The starting design is an 82-residue minibinder of three helices, modelled against a bacterial enzyme, 2,3,4,5-tetrahydropyridine-2,6-dicarboxylate N-acetyltransferase. Its first helix lies across a largely hydrophobic surface, while the following loop and the start of the second helix meet the C-terminal stretch of the target chain.

Target sequence: MKAKLDKTNPKGVHIGAGTYIAFGSVILTHDMCRAIHKDVKIGENCFIGGNSIIMPGVTLGDSCIVAAGAVVTKDVSSGTIVAGNPAVVIRENIKTKALGILINE

Starting design: SRYMRKQKLMDLALEVLISLQIEEEVVISDEESKEFLDEMDDFIEEIVDEGSEEELEKKVAKKAEEIFERLKAEVKARKANN

Predicted complex (target, then binder):
Amino acid sequence: MKAKLDKTNPKGVHIGAGTYIAFGSVILTHDMCRAIHKDVKIGENCFIGGNSIIMPGVTLGDSCIVAAGAVVTKDVSSGTIVAGNPAVVIRENIKTKALGILINE
Amino acid sequence: SRYMRKQKLMDLALEVLISLQIEEEVVISDEESKEFLDEMDDFIEEIVDEGSEEELEKKVAKKAEEIFERLKAEVKARKANN
């Protein structure tokens, strides 16, 4: 795992089996504006693209792809690809195996 | 570190593969994914000690695209035989 985790709440990051987190990604679990911790949950078989940011309190389902450089500010349903800043849905109803590699439906 | 450089290059290879799969709507088998990963790992090990980071990234991206094109042809051939 090469992502930088929020050092103030490392227990607040939950990552499912088979999920790949690319280098330079940042997973935040501390809402600095409110000085509180919000857990981030990421499901199984996701791909979290390089230099992306996952904001505090976000839940990603299973088989999600976060494109490189995306800033995820809202929950992402299972089987969804998001991209951009702020991240938006660009595709739904995908299936992946480990590392987020796309497979047959 | 050398370990970190290799991991960054493998990250890039995966990003290229997944991006191409999305763009071209290609899915691959478990065996084909292992082929991609094994070939990229071997290639990265071969080149990691030579050149600038930018040069290595270009080589890795190009290699990942080449392997993807081969795998895409294999997928197409497999579907044609069913």

In the binder's first helix, L14, L17, I18 and I22 cover target Y20, F47, I65, I81, L99 and I101. Binder D11 forms a salt bridge with target K2 and hydrogen bonds to target Y20 and the backbone of F23. Further along, binder V27 and I28 rest against target residues I101 to N104, and binder D30 and S33 engage target K97.

The structures and outcomes described here all come from computer prediction, not from experiment. Every mutation is in the binder, and each variant is made from the running best and compared with it.

## Variant 1: positions 10 and 30

M10→A/D30→I is expected to hurt, so the starting design stays. Binder M10 only grazes target Y20, whereas D30 pairs with the charge of target K97, which isoleucine cannot do. Losing that salt bridge is a plausible cost, but the variant cannot be placed reliably on the target, and the two mutations are not separated.

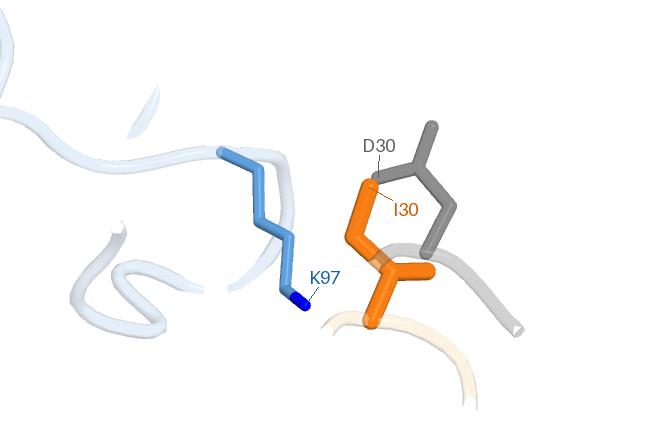
D30→I beside target K97, with the old side chain in gray, the new one in orange and the target in blue. Only one of the repeated predictions is pictured each time, with dashes for its possible hydrogen bonds; only those that persist from model to model count as bonds in the text.

## Variant 2: positions 11 and 18

D11→F/I18→Q is also predicted to hurt and is dropped. Phenylalanine cannot reproduce the polar bonds of D11, and glutamine puts an amide where I18 meets the hydrophobic target residues F47 and I65. Either mismatch could be responsible, though there is no dependable model of the new contacts.

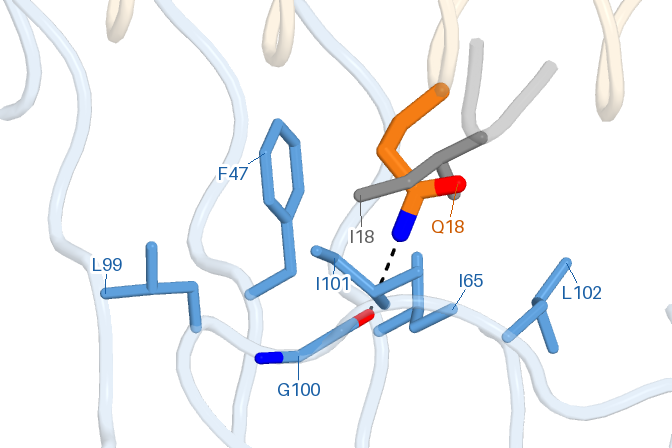
I18→Q among target F47, I65 and L99 to L102.

## Variant 3: positions 4, 7 and 82

M4→E/Q7→A/N82→H should make little difference, and the starting design remains the running best. Binder M4 and N82 have no lasting contact to lose, while Q7 leans on target K2. That contact appears dispensable, although the variant's placement is uncertain.

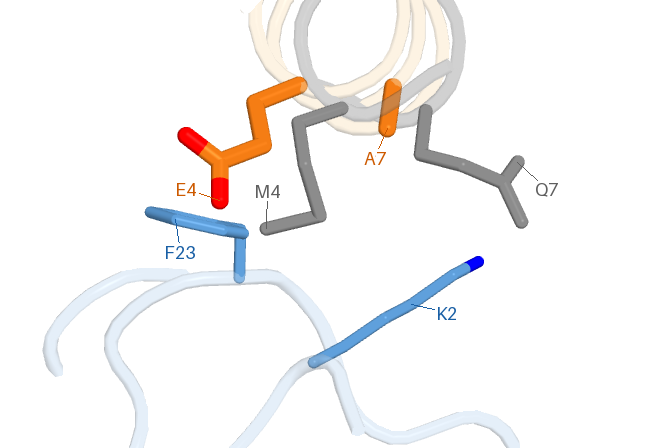
Q7→A and M4→E with target K2 and F23.

## Variant 4: positions 8, 28 and 34

K8→R/I28→V/K34→D is expected to help and becomes the running best. Binder R8 lies against target F23, as the lysine does. V28 trades the contact with target I101 for backbone hydrogen bonds to target L102 and N104. D34 forms a salt bridge with target K97, where K34 has no steady partner. Elsewhere, binder L37 reaches target I101, and binder S33 loses its hydrogen bond to target K97.

Replacing a positive charge with a negative one near a target lysine makes chemical sense, as does pairing the two backbones, but no single mutation can be credited.

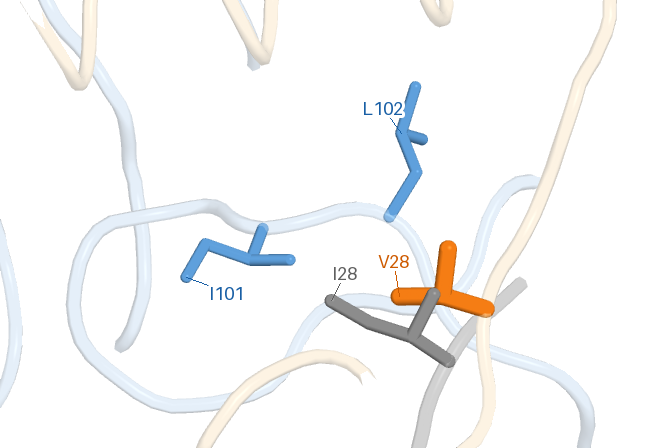
I28→V next to target I101 and L102.

## Variant 5: positions 14, 25 and 33

With L14→F/E25→V/S33→N, the predicted harm is large, and none of the mutations is kept. Binder L14 sits among target Y20, L99 and I101, where a rigid aromatic ring may not fit. However, binder S33 also touches target K97 and I101, and E25 brushes target R91. With no trustworthy placement for the variant, crowding at position 14 remains an inference.

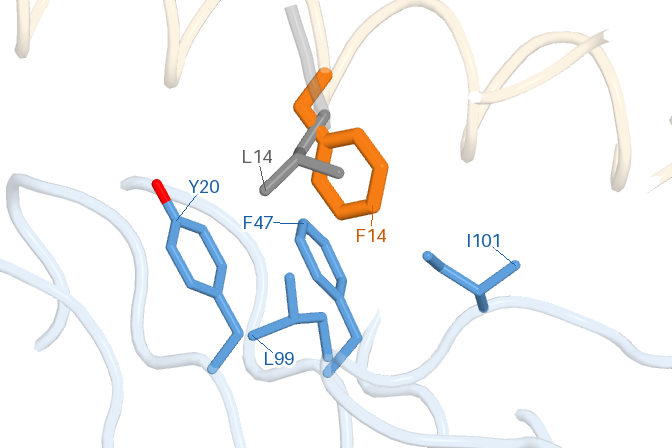
L14→F amid target Y20, F47, L99 and I101.

## Variant 6: position 15

E15→Q, made alone, is expected to help and is carried forward. Glutamine keeps the contact with target F47, although the hydrogen bond to the backbone of target G50 is absent from this model. Binder D11 also settles against target F23. Since the two side chains are nearly the same size, the likely benefit is the removal of a charge that is costly to shield from water beside an aromatic ring.

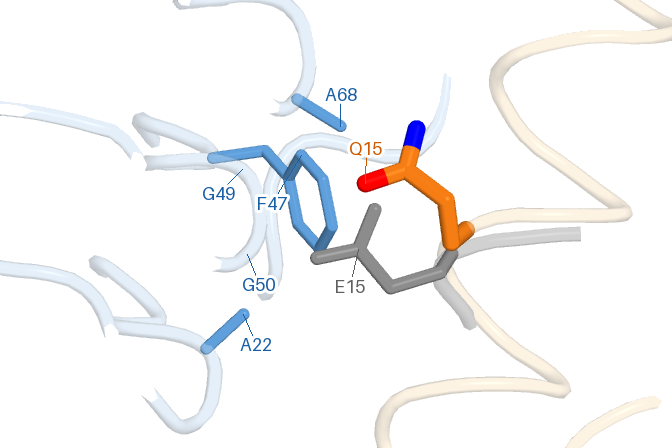
E15→Q with target A22, F47, G49, G50 and A68.

## Variant 7: positions 11 and 18

D11→I/I18→A is expected to hurt badly, leaving the running best unchanged. Isoleucine cannot make the side-chain hydrogen bonds that D11 offers to target Y20 and the F23 backbone. Alanine is probably too short to fill the place of I18 against target F47, I65 and G100. No reliable arrangement emerges, and because these positions again change together, their separate importance is unknown.

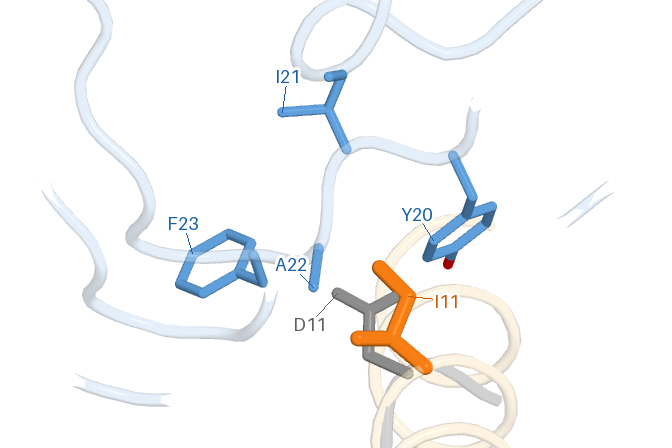
D11→I laid onto the earlier design's pose, beside target Y20, I21, A22 and F23.

## Variant 8: positions 3, 7, 28 and 41

Y3→S/Q7→E/V28→I/D41→G comes out about even and is not adopted. Binder positions 3 and 41 have no steady target contact before or after, and position 7 only skims target Y20. I28 touches target I101 while making backbone hydrogen bonds to target L102 and N104. That backbone pairing therefore does not require valine.

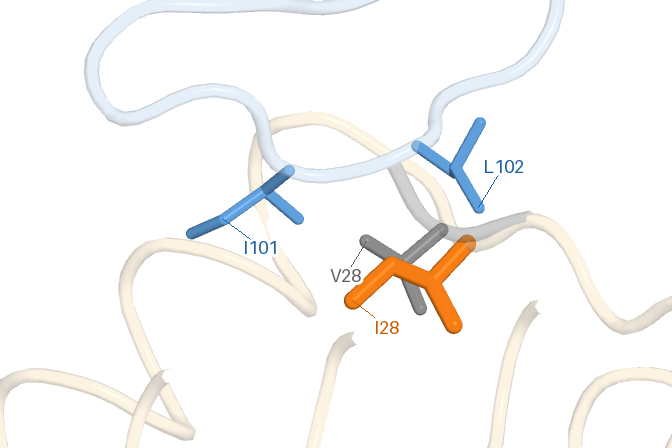
V28→I alongside target I101 and L102.

## Variant 9: positions 7 and 27

Q7→A/V27→E is predicted to help, giving a new running best. Position 7 stays marginal, exchanging a faint contact with target Y20 for one with F23. E27 lies along target L102, I103 and N104, just as valine does, and binder E25 now rests on target R91.

Glutamate can keep such contacts through its methylene groups while offering its charge to water, which may suit this loop. Q7→A also appears in the neutral variant 3, hinting that E27 matters more without establishing it.

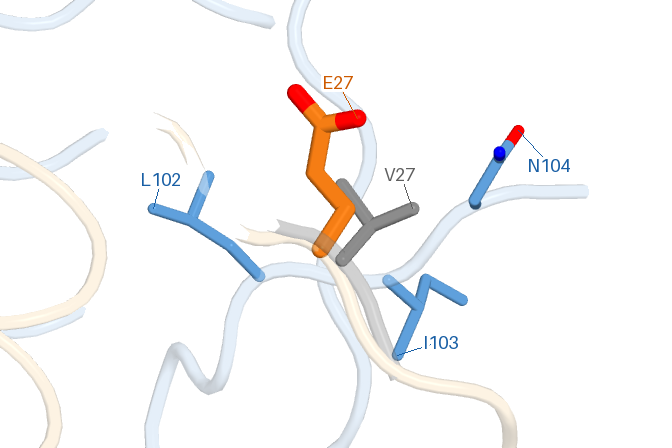
V27→E against target L102, I103 and N104.

## Variant 10: positions 30 and 74

D30→S/E74→Q is expected to help, and both mutations are retained. S30 keeps the hydrogen bond from its backbone to target K97 and also nestles against that residue. Position 74, in the third helix, has no steady target contact in either form.

By this stage, the salt bridge to target K97 comes from binder D34 and no longer from D30. A small neutral residue may therefore be acceptable here, whereas variant 1 removes the aspartate while it still supplies the bridge.

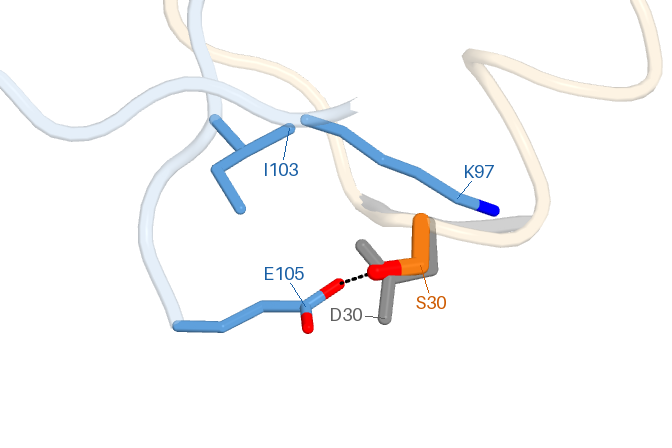
D30→S near target K97, I103 and E105.

## Variant 11: positions 42 and 65

No appreciable effect is predicted for D42→N/E65→R, and the running best stands. Neither binder position engages the target before or after mutation. The pair makes the binder less negative overall, which by itself seems to count for little.

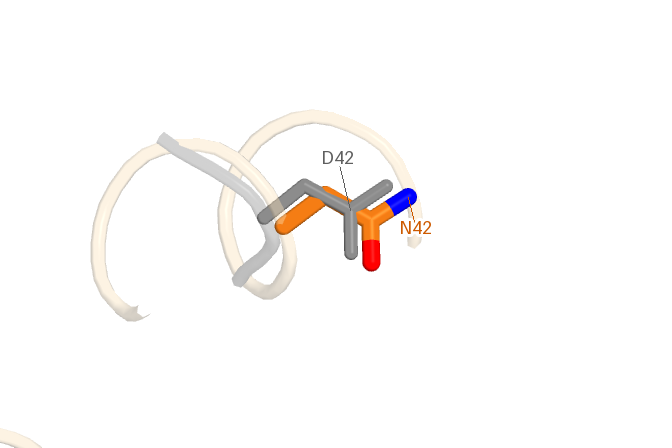
D42→N, with no target residue close enough to be drawn.

## Variant 12: positions 21 and 22

Q21→I/I22→W is expected to hurt severely and is discarded. Binder Q21 lies against target L102 and hydrogen bonds to its backbone, a bond that an isoleucine side chain cannot form. Binder I22 fits against target I81, with its own backbone bonded to target R91, and the much larger tryptophan may disturb both interactions. These explanations are tentative because the variant's position on the target is unresolved.

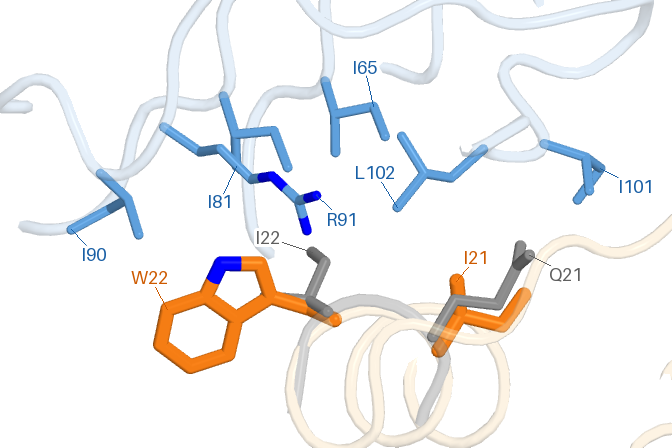
I22→W and Q21→I with target I65, I81, I90, R91, I101 and L102.

## Variant 13: positions 15, 27 and 37

Q15→M/E27→Q/L37→I is predicted to hurt a great deal and is set aside. Each new side chain keeps its target partners: F47 for M15, L102 to N104 for Q27, and L99 and I101 for I37. Binder D11 even gains a backbone hydrogen bond to target Y20. The contacts do not explain the loss, which could involve polarity at position 15, charge at 27 or branching at 37.

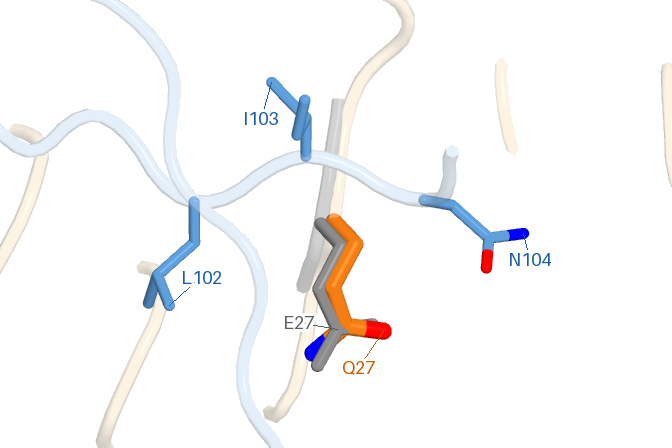
E27→Q beside target L102, I103 and N104.

## Variant 14: position 3

Y3→H is expected to be neutral and is not carried forward. Neither ring holds a steady contact with the target, consistent with a tolerant position near the binder's N-terminus. Binder Q15 picks up a contact with target A22, to no evident benefit.

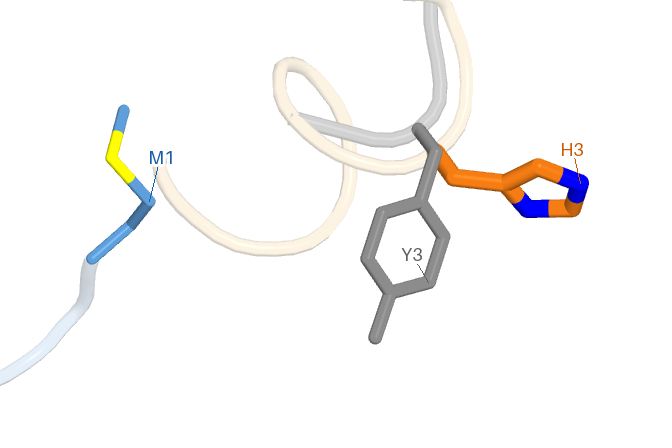
Y3→H near target M1.

## Variant 15: positions 8, 27, 28 and 61

Together, R8→K/E27→V/V28→I/A61→L are expected to hurt, so the running best holds. Binder K8 still meets target F23, and position 61 remains out of contact. In the loop, V27 no longer touches target L102, and I28 keeps the backbone bond to target N104 but loses that to L102. Binder S30 gains a hydrogen bond to target K97 while losing its close fit there.

A looser hold on target L102 is a plausible cause. Isoleucine at position 28 is tolerated in variant 8, so it is unlikely to be responsible alone.

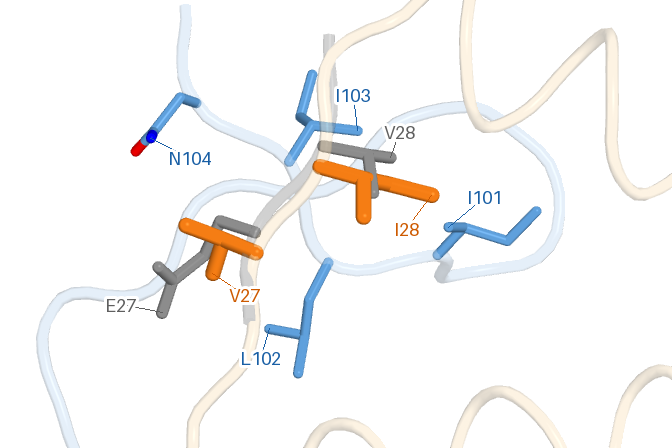
E27→V and V28→I along target I101 to N104.

## Variant 16: positions 27 and 29

E27→Q/S29→N is predicted to hurt and is not kept. Q27 retains the contacts with target L102, I103 and N104, while position 29 shifts its glancing contact from target I103 to E105. Binder L14 loses touch with target I101.

Every variant that replaces E27 fares worse, suggesting that its charge is useful. Each also carries other mutations, however, and no salt bridge accounts for the preference.

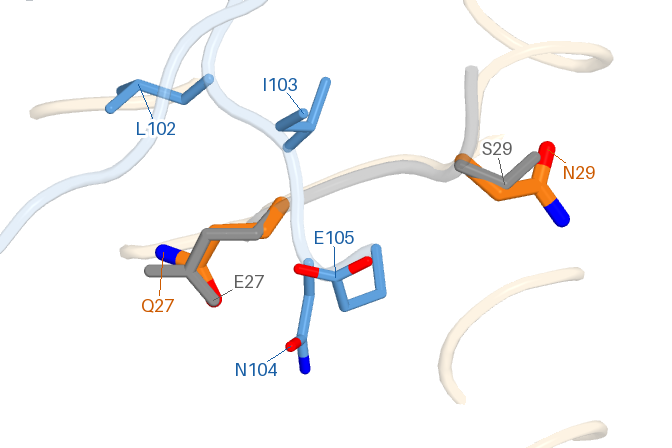
E27→Q and S29→N with target L102 to E105.

## Variant 17: positions 10, 42, 60 and 65

M10→F/D42→N/V60→A/E65→R is expected to help, and all four mutations enter the running best. Where M10 has no steady contact, F10 lies against target Y20 and L99. Binder L14 also gains a contact with target F47, while the other mutated positions stay off the interface.

An aromatic ring extending the hydrophobic contact area is the likeliest explanation, especially as D42→N/E65→R is neutral in variant 11. An indirect contribution from V60→A cannot be excluded.

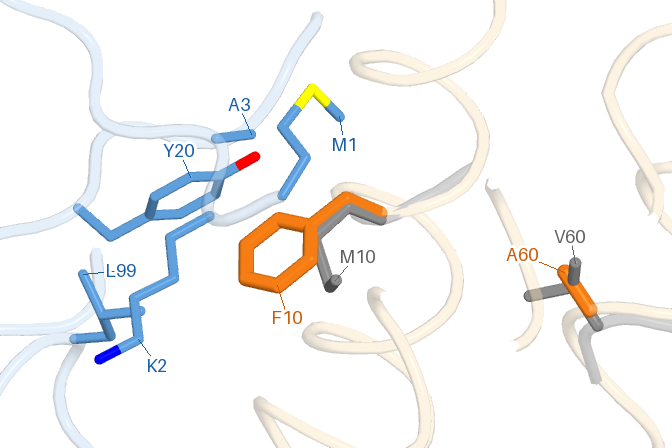
M10→F and V60→A, shown with target M1, K2, A3, Y20 and L99.

## Variant 18: positions 14 and 41

L14→G/D41→I is expected to hurt greatly and is rejected. Binder L14 is surrounded by target Y20, F47, L99 and I101, whereas glycine scarcely reaches F47. Position 41 makes no steady contact either way. New contacts from binder Q15 to target A22 and from binder I18 to target G100 do not make up the difference. Glycine probably leaves a cavity in the interface, and its flexibility may also destabilize the helix.

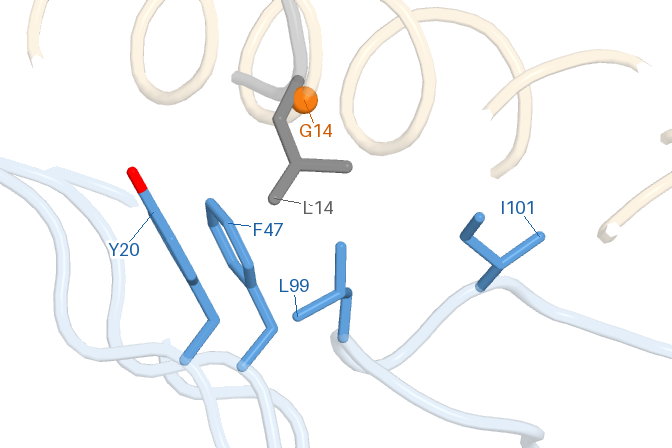
L14→G among target Y20, F47, L99 and I101.

## The resulting design

The best design overall is variant 17, which is predicted to be far better than the start. It carries K8→R/I28→V/K34→D, E15→Q, Q7→A/V27→E, D30→S/E74→Q and M10→F/D42→N/V60→A/E65→R.

Final design: SRYMRKARLFDLALQVLISLQIEEEVEVSSEESDEFLDEMDNFIEEIVDEGSEEELEKKAAKKAREIFERLKAQVKARKANN

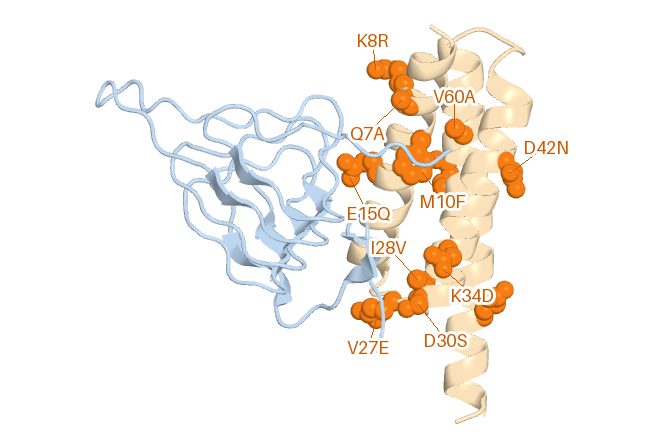
The whole final complex, with the target in pale blue, the binder in pale orange and the side chains that differ from the start as orange spheres.

## What this target wants

The predictions favor a helix that presents medium-sized aliphatic side chains, at binder L14, L17, I18 and I22, to the target surface formed by Y20, F47, I65, I81, L99 and I101. An aromatic residue at binder position 10 appears to extend this face, and binder L37 adds to it from the second helix. Polar residues have specific places alongside: binder D11 bonds to target Y20 and the F23 backbone, and binder Q21 to the backbone of target L102. At position 15, neutral glutamine is preferred to glutamate beside target F47, and in the final model it also bonds to the backbone of target G50.

Beyond the first helix, the favored designs pair the backbone of binder position 28 with target L102 and N104, keep glutamate at 27, and meet target K97 with serine at 30 and aspartate at 34.

The predictions argue against glycine or a bulky ring at position 14, hydrophobic replacements for D11 or Q21, a small or polar residue at 18, tryptophan at 22, and loss of the charge at 27. Each of these cautions rests on variants with several mutations, so it is firmer for the combination than for any one side chain.